A minibinder against a helix-turn-helix regulator from Eubacteriales

A proline, the second of a pair in a loop between two strands, marked the site studied here. Beside it lay a helical surface bearing a phenylalanine and several basic side chains. The target was a helix-turn-helix transcriptional regulator from Eubacteriales, and its partner a 73-residue minibinder. All structures and binding effects described here came from computation, not measurement.

Target sequence: MENLQDTTINCPYMTMQRLLSGKWTLLILCYLRRGALRFSELMRYMPTLTQATLTKQLRKLENDDLIKRTIYPEVPPRVEYELTETGKELLPVLDTLGQFGMKYLSTHLNIKPEEICSDAGTMDCRCHAIKTK

Starting binder: PPPDPPPWSIEYIGEQLFAAFGIDPDKDEGADEGESELERFARLFRRAIRRAKSPAELIVARINLAEVERQLQ

In silico complex, binder last:
């Protein structure tokens, strides 16, 4: 048996799978496209997301160097999140993923255009406006 | 979308634990059943002061702790 761990560690597709894992990862990156956002603004864009879940997702993204947290020690304090340069380099990849998602919804799932988020193929997507219940 | 929580409300201060420090106050193992929410926040911000990794984190933890202690009085 050969040591397969070295091959798996260096796989770019497995790396991307890990970077993009998580229910909210793509949406968080999408919302940060236009600039820095406060924790509360991200919560408002994703109303079914709990604070604990958002915190966990933001920490993962920060540990992967895709976002950075900036703390402004004014009174009261302000905390903002924004894409790092590495995170910004991922945006064209997310655009391509979104375009495929749009095509998949329309052609394979036969979802009518009025039931698809019209911005889903762009990073200006406002998918939070679609209620899940 | 709903507006931000009012400055210095319990909701605002609790959000600071999440946003600045990644702390979920409801999952704190050190919680005491007799501890009020503000008392828990004070304990957690004291911990954040001890563990701060930057001057900004230290200042924010101290600012929040001062306000929590003011509301406890």
């Amino acid at each position: 048996m050969e040591n397969l761990q070295d091959t798996t560690i260096n796989c770019p597709y497995m790396t991307m799978q890990r970077l993009l894992s998580g229910k909210w990862t793509l949406l968080i990156l999408c919302y940060l496209r236009r600039g820095a956002l406060r924790f509360s603004e991200l919560m408002r864009y994703m109303p079914t997301l709990t604070q604990a879940t958002l915190t966990k997702q933001l920490r993962k993204l920060e540990n992967d160097d895709l976002i950075k947290r900036t703390i402004y020690p004014e009174v009261p304090p302000r905390v903002e999140y924004e894409l790092t340069e590495t995170g910004k380099e991922l945006l064209p990849v997310l655009d391509t993923l979104g375009q495929f998602g749009m095509k998949y919804l329309s052609t394979h799932l036969n979802i009518k255009p009025e039931e698809i988020c019209s911005d889903a193929g762009t990073m200006d997507c406002r998918c939070h406006a679609i209620k899940t219940k | 979308p709903p507006p931000d929580p009012p400055p210095w409300s319990i909701e605002y201060i609790g959000e600071q634990l999440f946003a600045a420090f990644g702390i979920d106050p409801d999952k704190d193992e050190g919680a005491d059943e007799g501890e009020s929410e503000l008392e828990r926040f004070a304990r957690l911000f004291r911990r954040a002061i001890r563990r701060a990794k930057s001057p900004a984190e230290l200042i924010v933890a101290r600012i929040n702790l001062a306000e929590v202690e003011r509301q406890l009085q």

In the starting model, binder helix 1 ran from the target's P76 and P77 across F39, while helix 3 covered target I71, P73, V75 and P77. Each step was compared with the baseline, the best design up to that point.

Step 1. Under F18Y+A19I+V60L, predicted affinity went down sharply. Binder F18 and A19 had shared target F39, and binder V60 had rested on I71, P73 and P77. The variant could not be placed reliably. Three larger side chains may have crowded the interface, but none could be blamed individually.

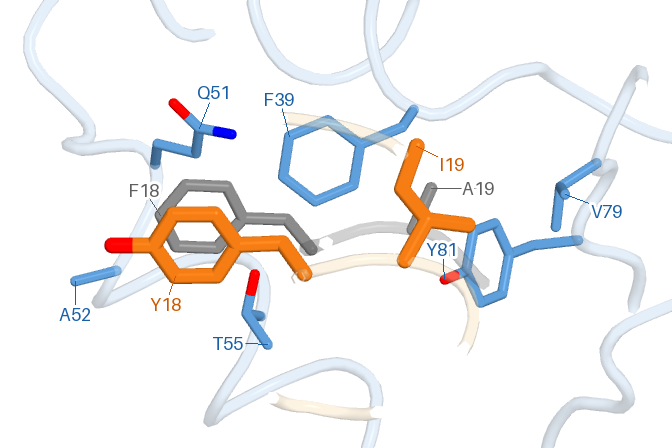
F18Y+A19I near target F39 and V79, with old side chains gray, new ones orange and target residues blue. The close-ups each come from a single predicted structure, whose polar contacts are dashed; the discussion ignores those that don't recur across predictions.

Step 2. The computed verdict on P2R+E15R+D24N was strongly destabilizing for binding. Binder P2 had met target R44, E15 had lain against F39 and S40, and D24 had grazed A52. No dependable complex emerged, possibly because the added positive charge faced target R38 and R44.

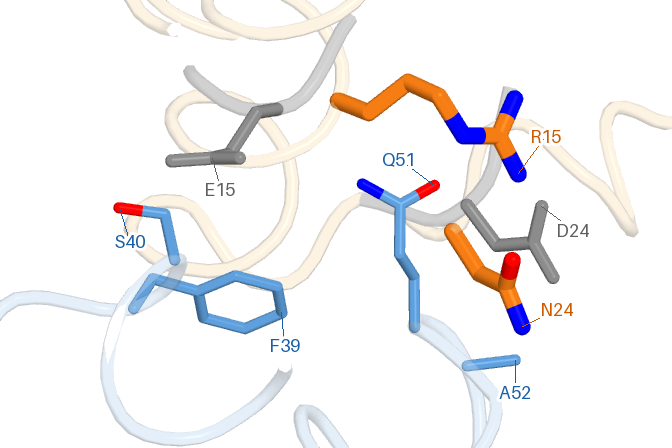
E15R+D24N laid onto the earlier pose, near target F39, S40 and A52.

Step 3. For the Q16R+V60K+N64R variant, the modelled strength of binding shrank greatly. All three original residues had touched target P77, Q16 through a hydrogen bond to its backbone and N64 only lightly. The binder's position became uncertain, and three positive charges probably suited this largely nonpolar patch poorly.

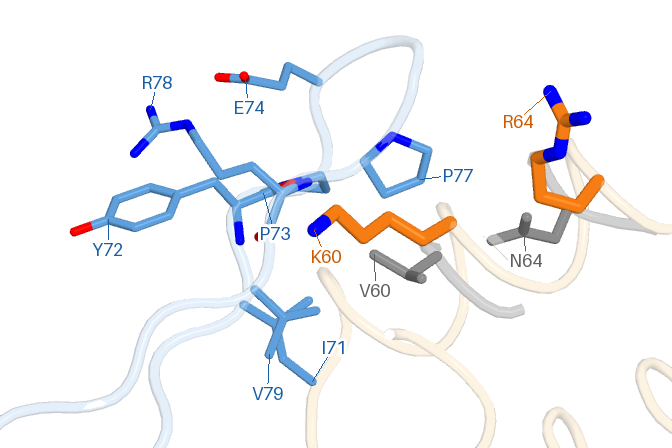
V60K+N64R laid onto the earlier pose, near target I71, P73 and P77.

Step 4. Q16N+A20L+F21L was a predicted loss for binding. In helix 1, Q16 had bonded to target P77, the A20 backbone had bonded to R69, and F21 had brushed that arginine. Without a trustworthy structure for the variant, the cause remained open.

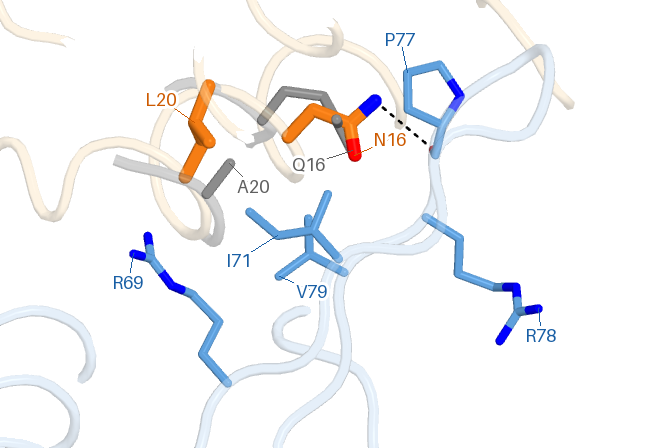
Q16N+A20L near target R69 and P77.

Step 5. Under D4Q, computed affinity held steady. In the binder's opening loop, D4 had formed a salt bridge with target R38 and a hydrogen bond with S40. Glutamine hydrogen-bonded to both, suggesting that the charge was dispensable. The starting design remained the baseline.

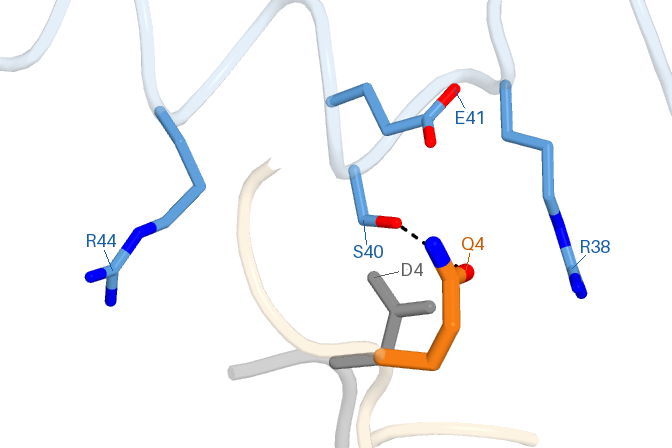
D4Q beside target R38 and S40.

Step 6. W8M+Q16M was modelled as stabilizing for binding and became the baseline. Binder W8 had covered target V75, P76 and P77, whereas M8 reached only P76. M16 gave up glutamine's hydrogen bond but lay against both P77 and V79, and helix 3 gained contacts with I71 and P73. A flexible nonpolar side chain plausibly suited position 16, although the edits were not separated.

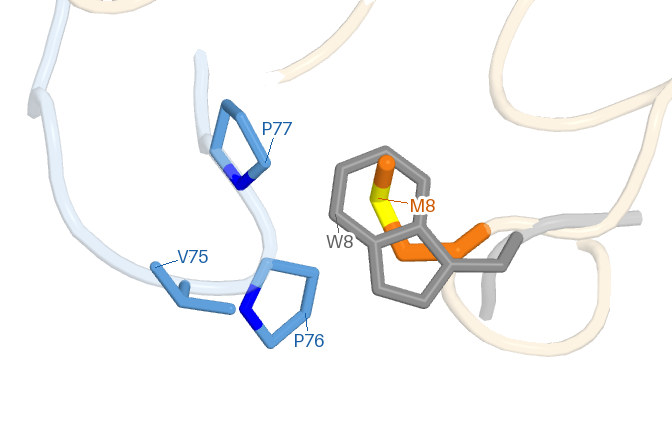
W8M beside target V75, P76 and P77.

Step 7. For the P5L+F18Y variant, the expected strength of binding persisted. Binder position 5 made no lasting contact with either side chain. Y18 kept the ring's contacts with target F39, Q51 and A52 and added T55, while binder D4 lost its bond to S40. Neither edit was kept.

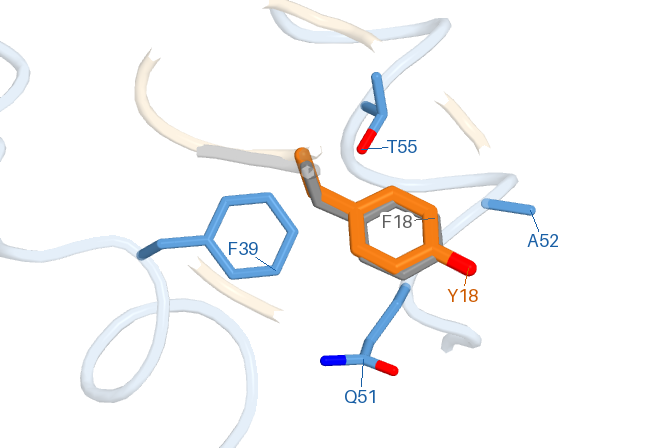
F18Y among target F39, Q51, A52 and T55.

Step 8. F18Y+G22D+N64L was a predicted gain for binding and became the baseline. Where the loop glycine had scarcely reached the target, D22 formed salt bridges with R59 and R69 and a backbone hydrogen bond to R59. In helix 3, L64 settled against target P77. Y18 kept phenylalanine's partners, and binder D4 lost its links to R38 and S40. Charge pairing and added nonpolar contact may both have contributed.

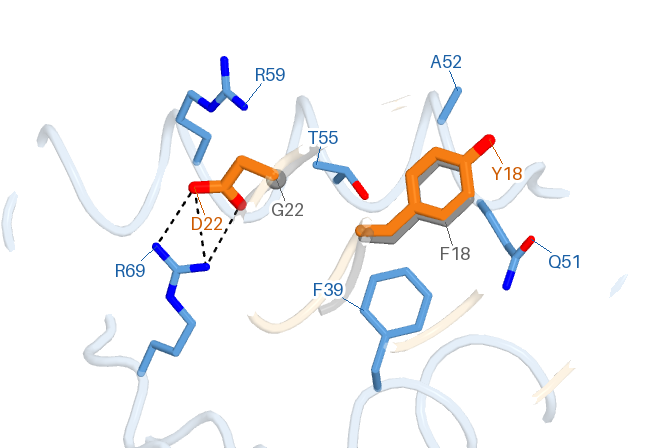
F18Y+G22D near target F39, R59 and R69.

Step 9. Under Y12M+I63W, modelled affinity went down steeply, and no reliable arrangement was found. Binder Y12 had leaned on target P76 and hydrogen-bonded to R38 and the P77 backbone, while I63 had fitted against V75 and P77. Methionine lacked tyrosine's hydroxyl, and tryptophan may have been too bulky.

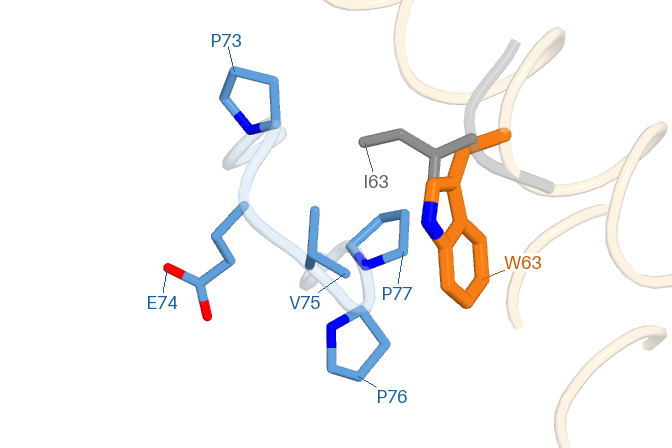
I63W beside target V75 and P77.

Step 10. The prediction for M8W+K27E+I49V was neutral for binding. W8 regained target V75, E27 removed a like-charge pairing with target K56, and position 49 in helix 2 stayed out of contact. Binder P2 and D4 also picked up R44 and R38. The contacts did not explain why no gain followed, and the baseline stood.

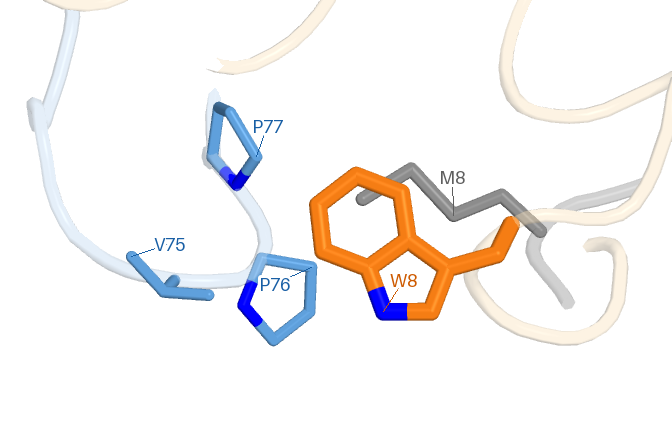
M8W against target V75, P76 and P77.

Step 11. For the D22E+D26N+I59E variant, the computed strength of binding was about unchanged. E22 preserved both salt bridges and reached target T55, but also approached the acidic E62. Binder position 26 stayed clear of the target, and E59 touched P73 as isoleucine had. Either acid seemed acceptable at position 22, but the edits were not carried forward.

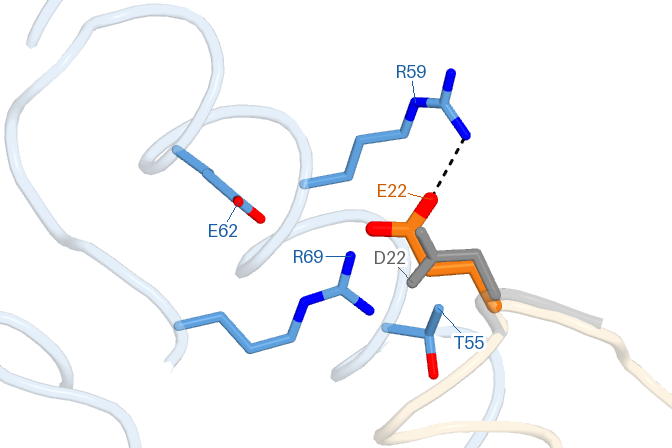
D22E among target T55, R59, E62 and R69.

Step 12. Y18D+D22E+K27E was a large predicted loss for binding. D18 traded the ring's contacts with target F39, Q51 and A52 for a hydrogen bond to Q51. E22 kept R69 but lost R59, and E27 made no lasting contact. Since the other edits had appeared in neutral variants, removal of the ring was the likeliest cause.

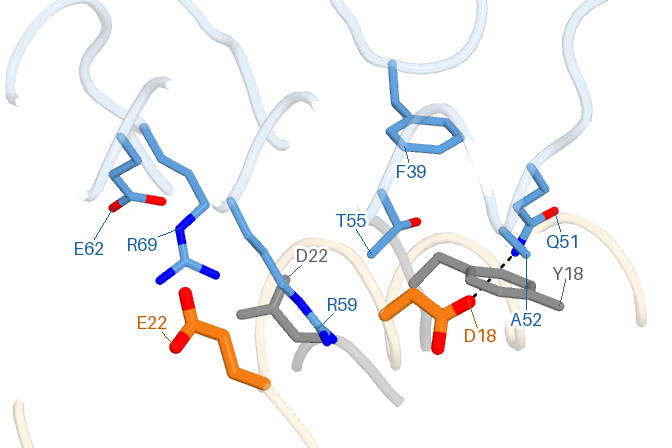
Y18D+D22E near target F39, Q51 and R59.

Step 13. Under E15D+D24Q+I63K, expected affinity went down heavily, leaving no well-defined complex. Binder E15 had rested on target F39 and S40, D24 had skimmed A52, and I63 had covered V75 and P77. The shorter acid, or a charge on that nonpolar loop, could have been responsible.

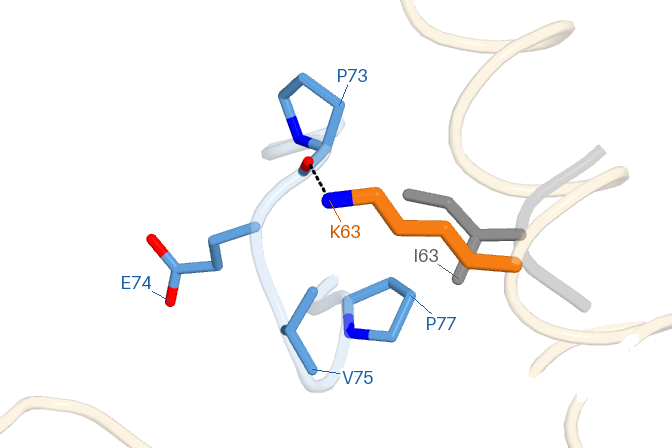
I63K near target P73, V75 and P77.

Step 14. M8W+A19D+D22W was computed to destabilize binding. W8 recovered target V75, and D19 kept alanine's contacts while adding a side-chain hydrogen bond to Y81. W22 spread over target T55, L58, R59, R69 and Y81 but could form no salt bridges. Losing those, or burying an acid beside F39 and V79, may have outweighed the wider contact.

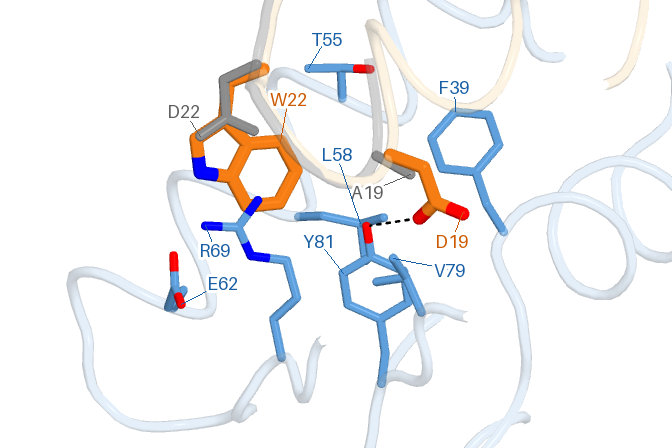
A19D+D22W near target F39, R69 and Y81.

Step 15. For the P5L+M8W+D22E variant, the predicted strength of binding grew, making it the baseline. L5 now met target S40, W8 added V75, and the binder's amino terminus engaged R44 and Y45. E22 touched T55 and kept the R59 salt bridge, though it lost R69 and neared E62. Each edit had appeared in a neutral variant, so the benefit may have depended on their combination.

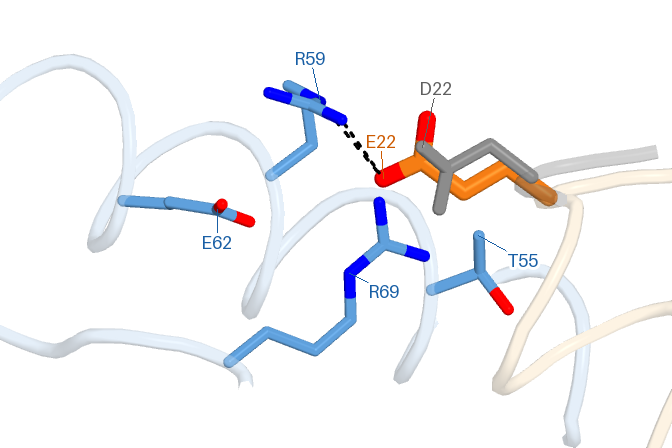
D22E beside target T55, R59, E62 and R69.

Step 16. E15D+Y18W+E22M was a severe modelled loss for binding. D15 lost target S40 and bonded to Q51 instead, while W18 lost A52. M22 lay across target L58, R59, R69 and Y81 without a salt bridge. As in step 14, broader packing may not have replaced charge pairing, though all three edits remained suspects.

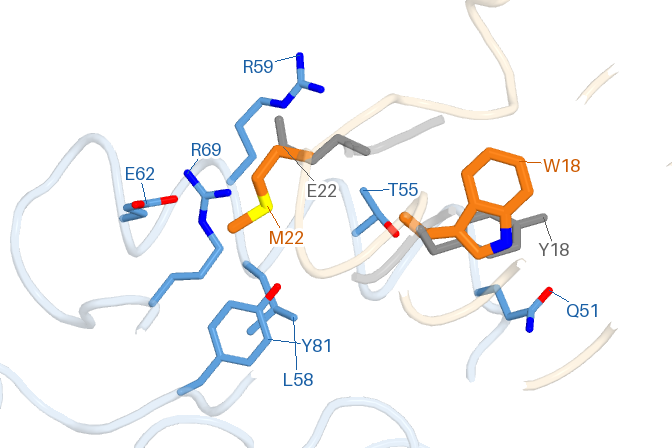
Y18W+E22M near target Q51, R59 and R69.

Step 17. Under G14T, predicted affinity went up, and the variant became the baseline. Glycine had made no lasting contact and threonine only brushed target Q51, but neighbouring binder E15 gained a further hydrogen bond to S40. The benefit of this lone edit may have been indirect, since replacing a flexible glycine could have steadied helix 1.

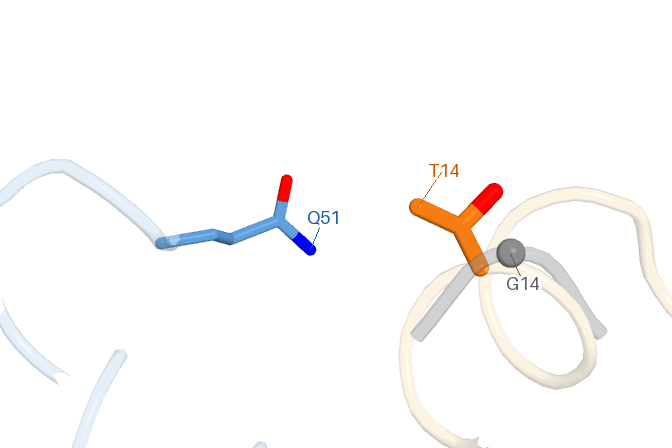
G14T near target Q51.

Step 18. The modelled verdict on D4P+L64P was strongly destabilizing for binding. Binder D4 had sat near the like-charged target E41, whereas P4 just grazed R38. P64 still touched target P77, but binder W8 lost P77 and M16 lost V79. Proline, which cannot donate a backbone hydrogen bond, may have distorted helix 3 or constrained the opening loop.

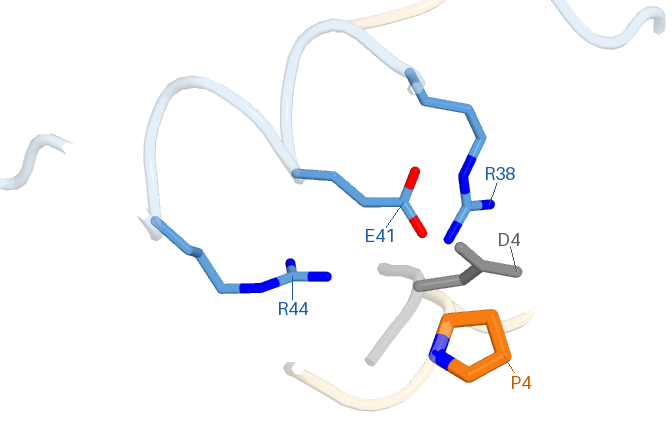
D4P near target R38, E41 and R44.

Step 19. For the E15D+A20K+E22R variant, the computed strength of binding shrank drastically, with no credible placement. Binder E15 had bonded to target S40, the A20 backbone to R69, and E22 had paired with R59. The new positive charges were probably repelled by those arginines, and the shorter acid may have added to the cost.

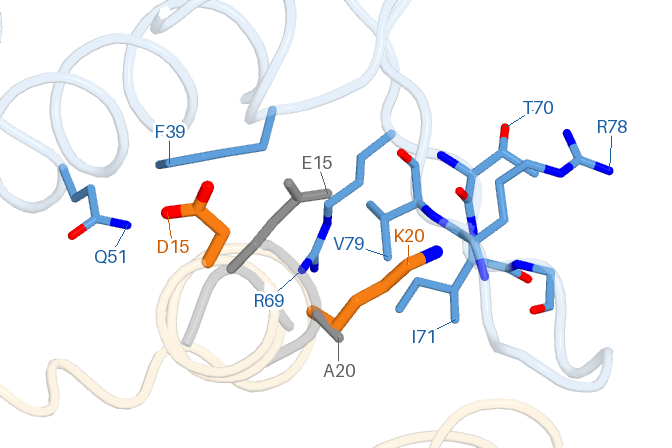
E15D+A20K laid onto the earlier pose, near target F39 and R69.

The best design was that of step 17, predicted to bind far better than the start. It carried P5L+G14T+Q16M+F18Y+G22E+N64L, with position 8 returned to tryptophan.

Final binder: PPPDLPPWSIEYITEMLYAAFEIDPDKDEGADEGESELERFARLFRRAIRRAKSPAELIVARILLAEVERQLQ

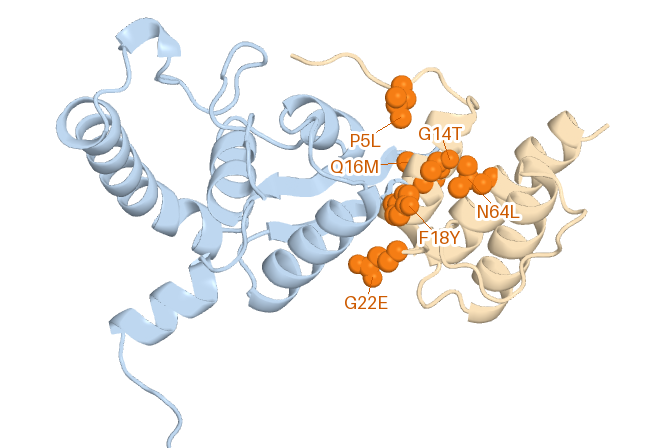
The final complex, with the target pale blue, the binder pale orange and side chains that differ from the start as orange spheres.

The predictions favored a nonpolar cover over the target's proline-rich loop and adjoining strands, supplied by binder W8, Y12, M16, A56, V60, I63 and L64. Around target F39 they favored phenylalanine or tyrosine at binder position 18, glutamate at 15 to reach S40, and threonine over glycine at 14. Small residues at 19 and 20 offered backbone hydrogen bonds to target R69 and Y81, and an acid at 22 paired with R59. The changes to avoid, all inferred from combined edits, were new positive charges at the interface, a shortened acid at 15, loss of the ring at 12 or 18, larger residues at 19, 20 or 63, nonpolar replacements for the acid at 22, and proline within helix 3.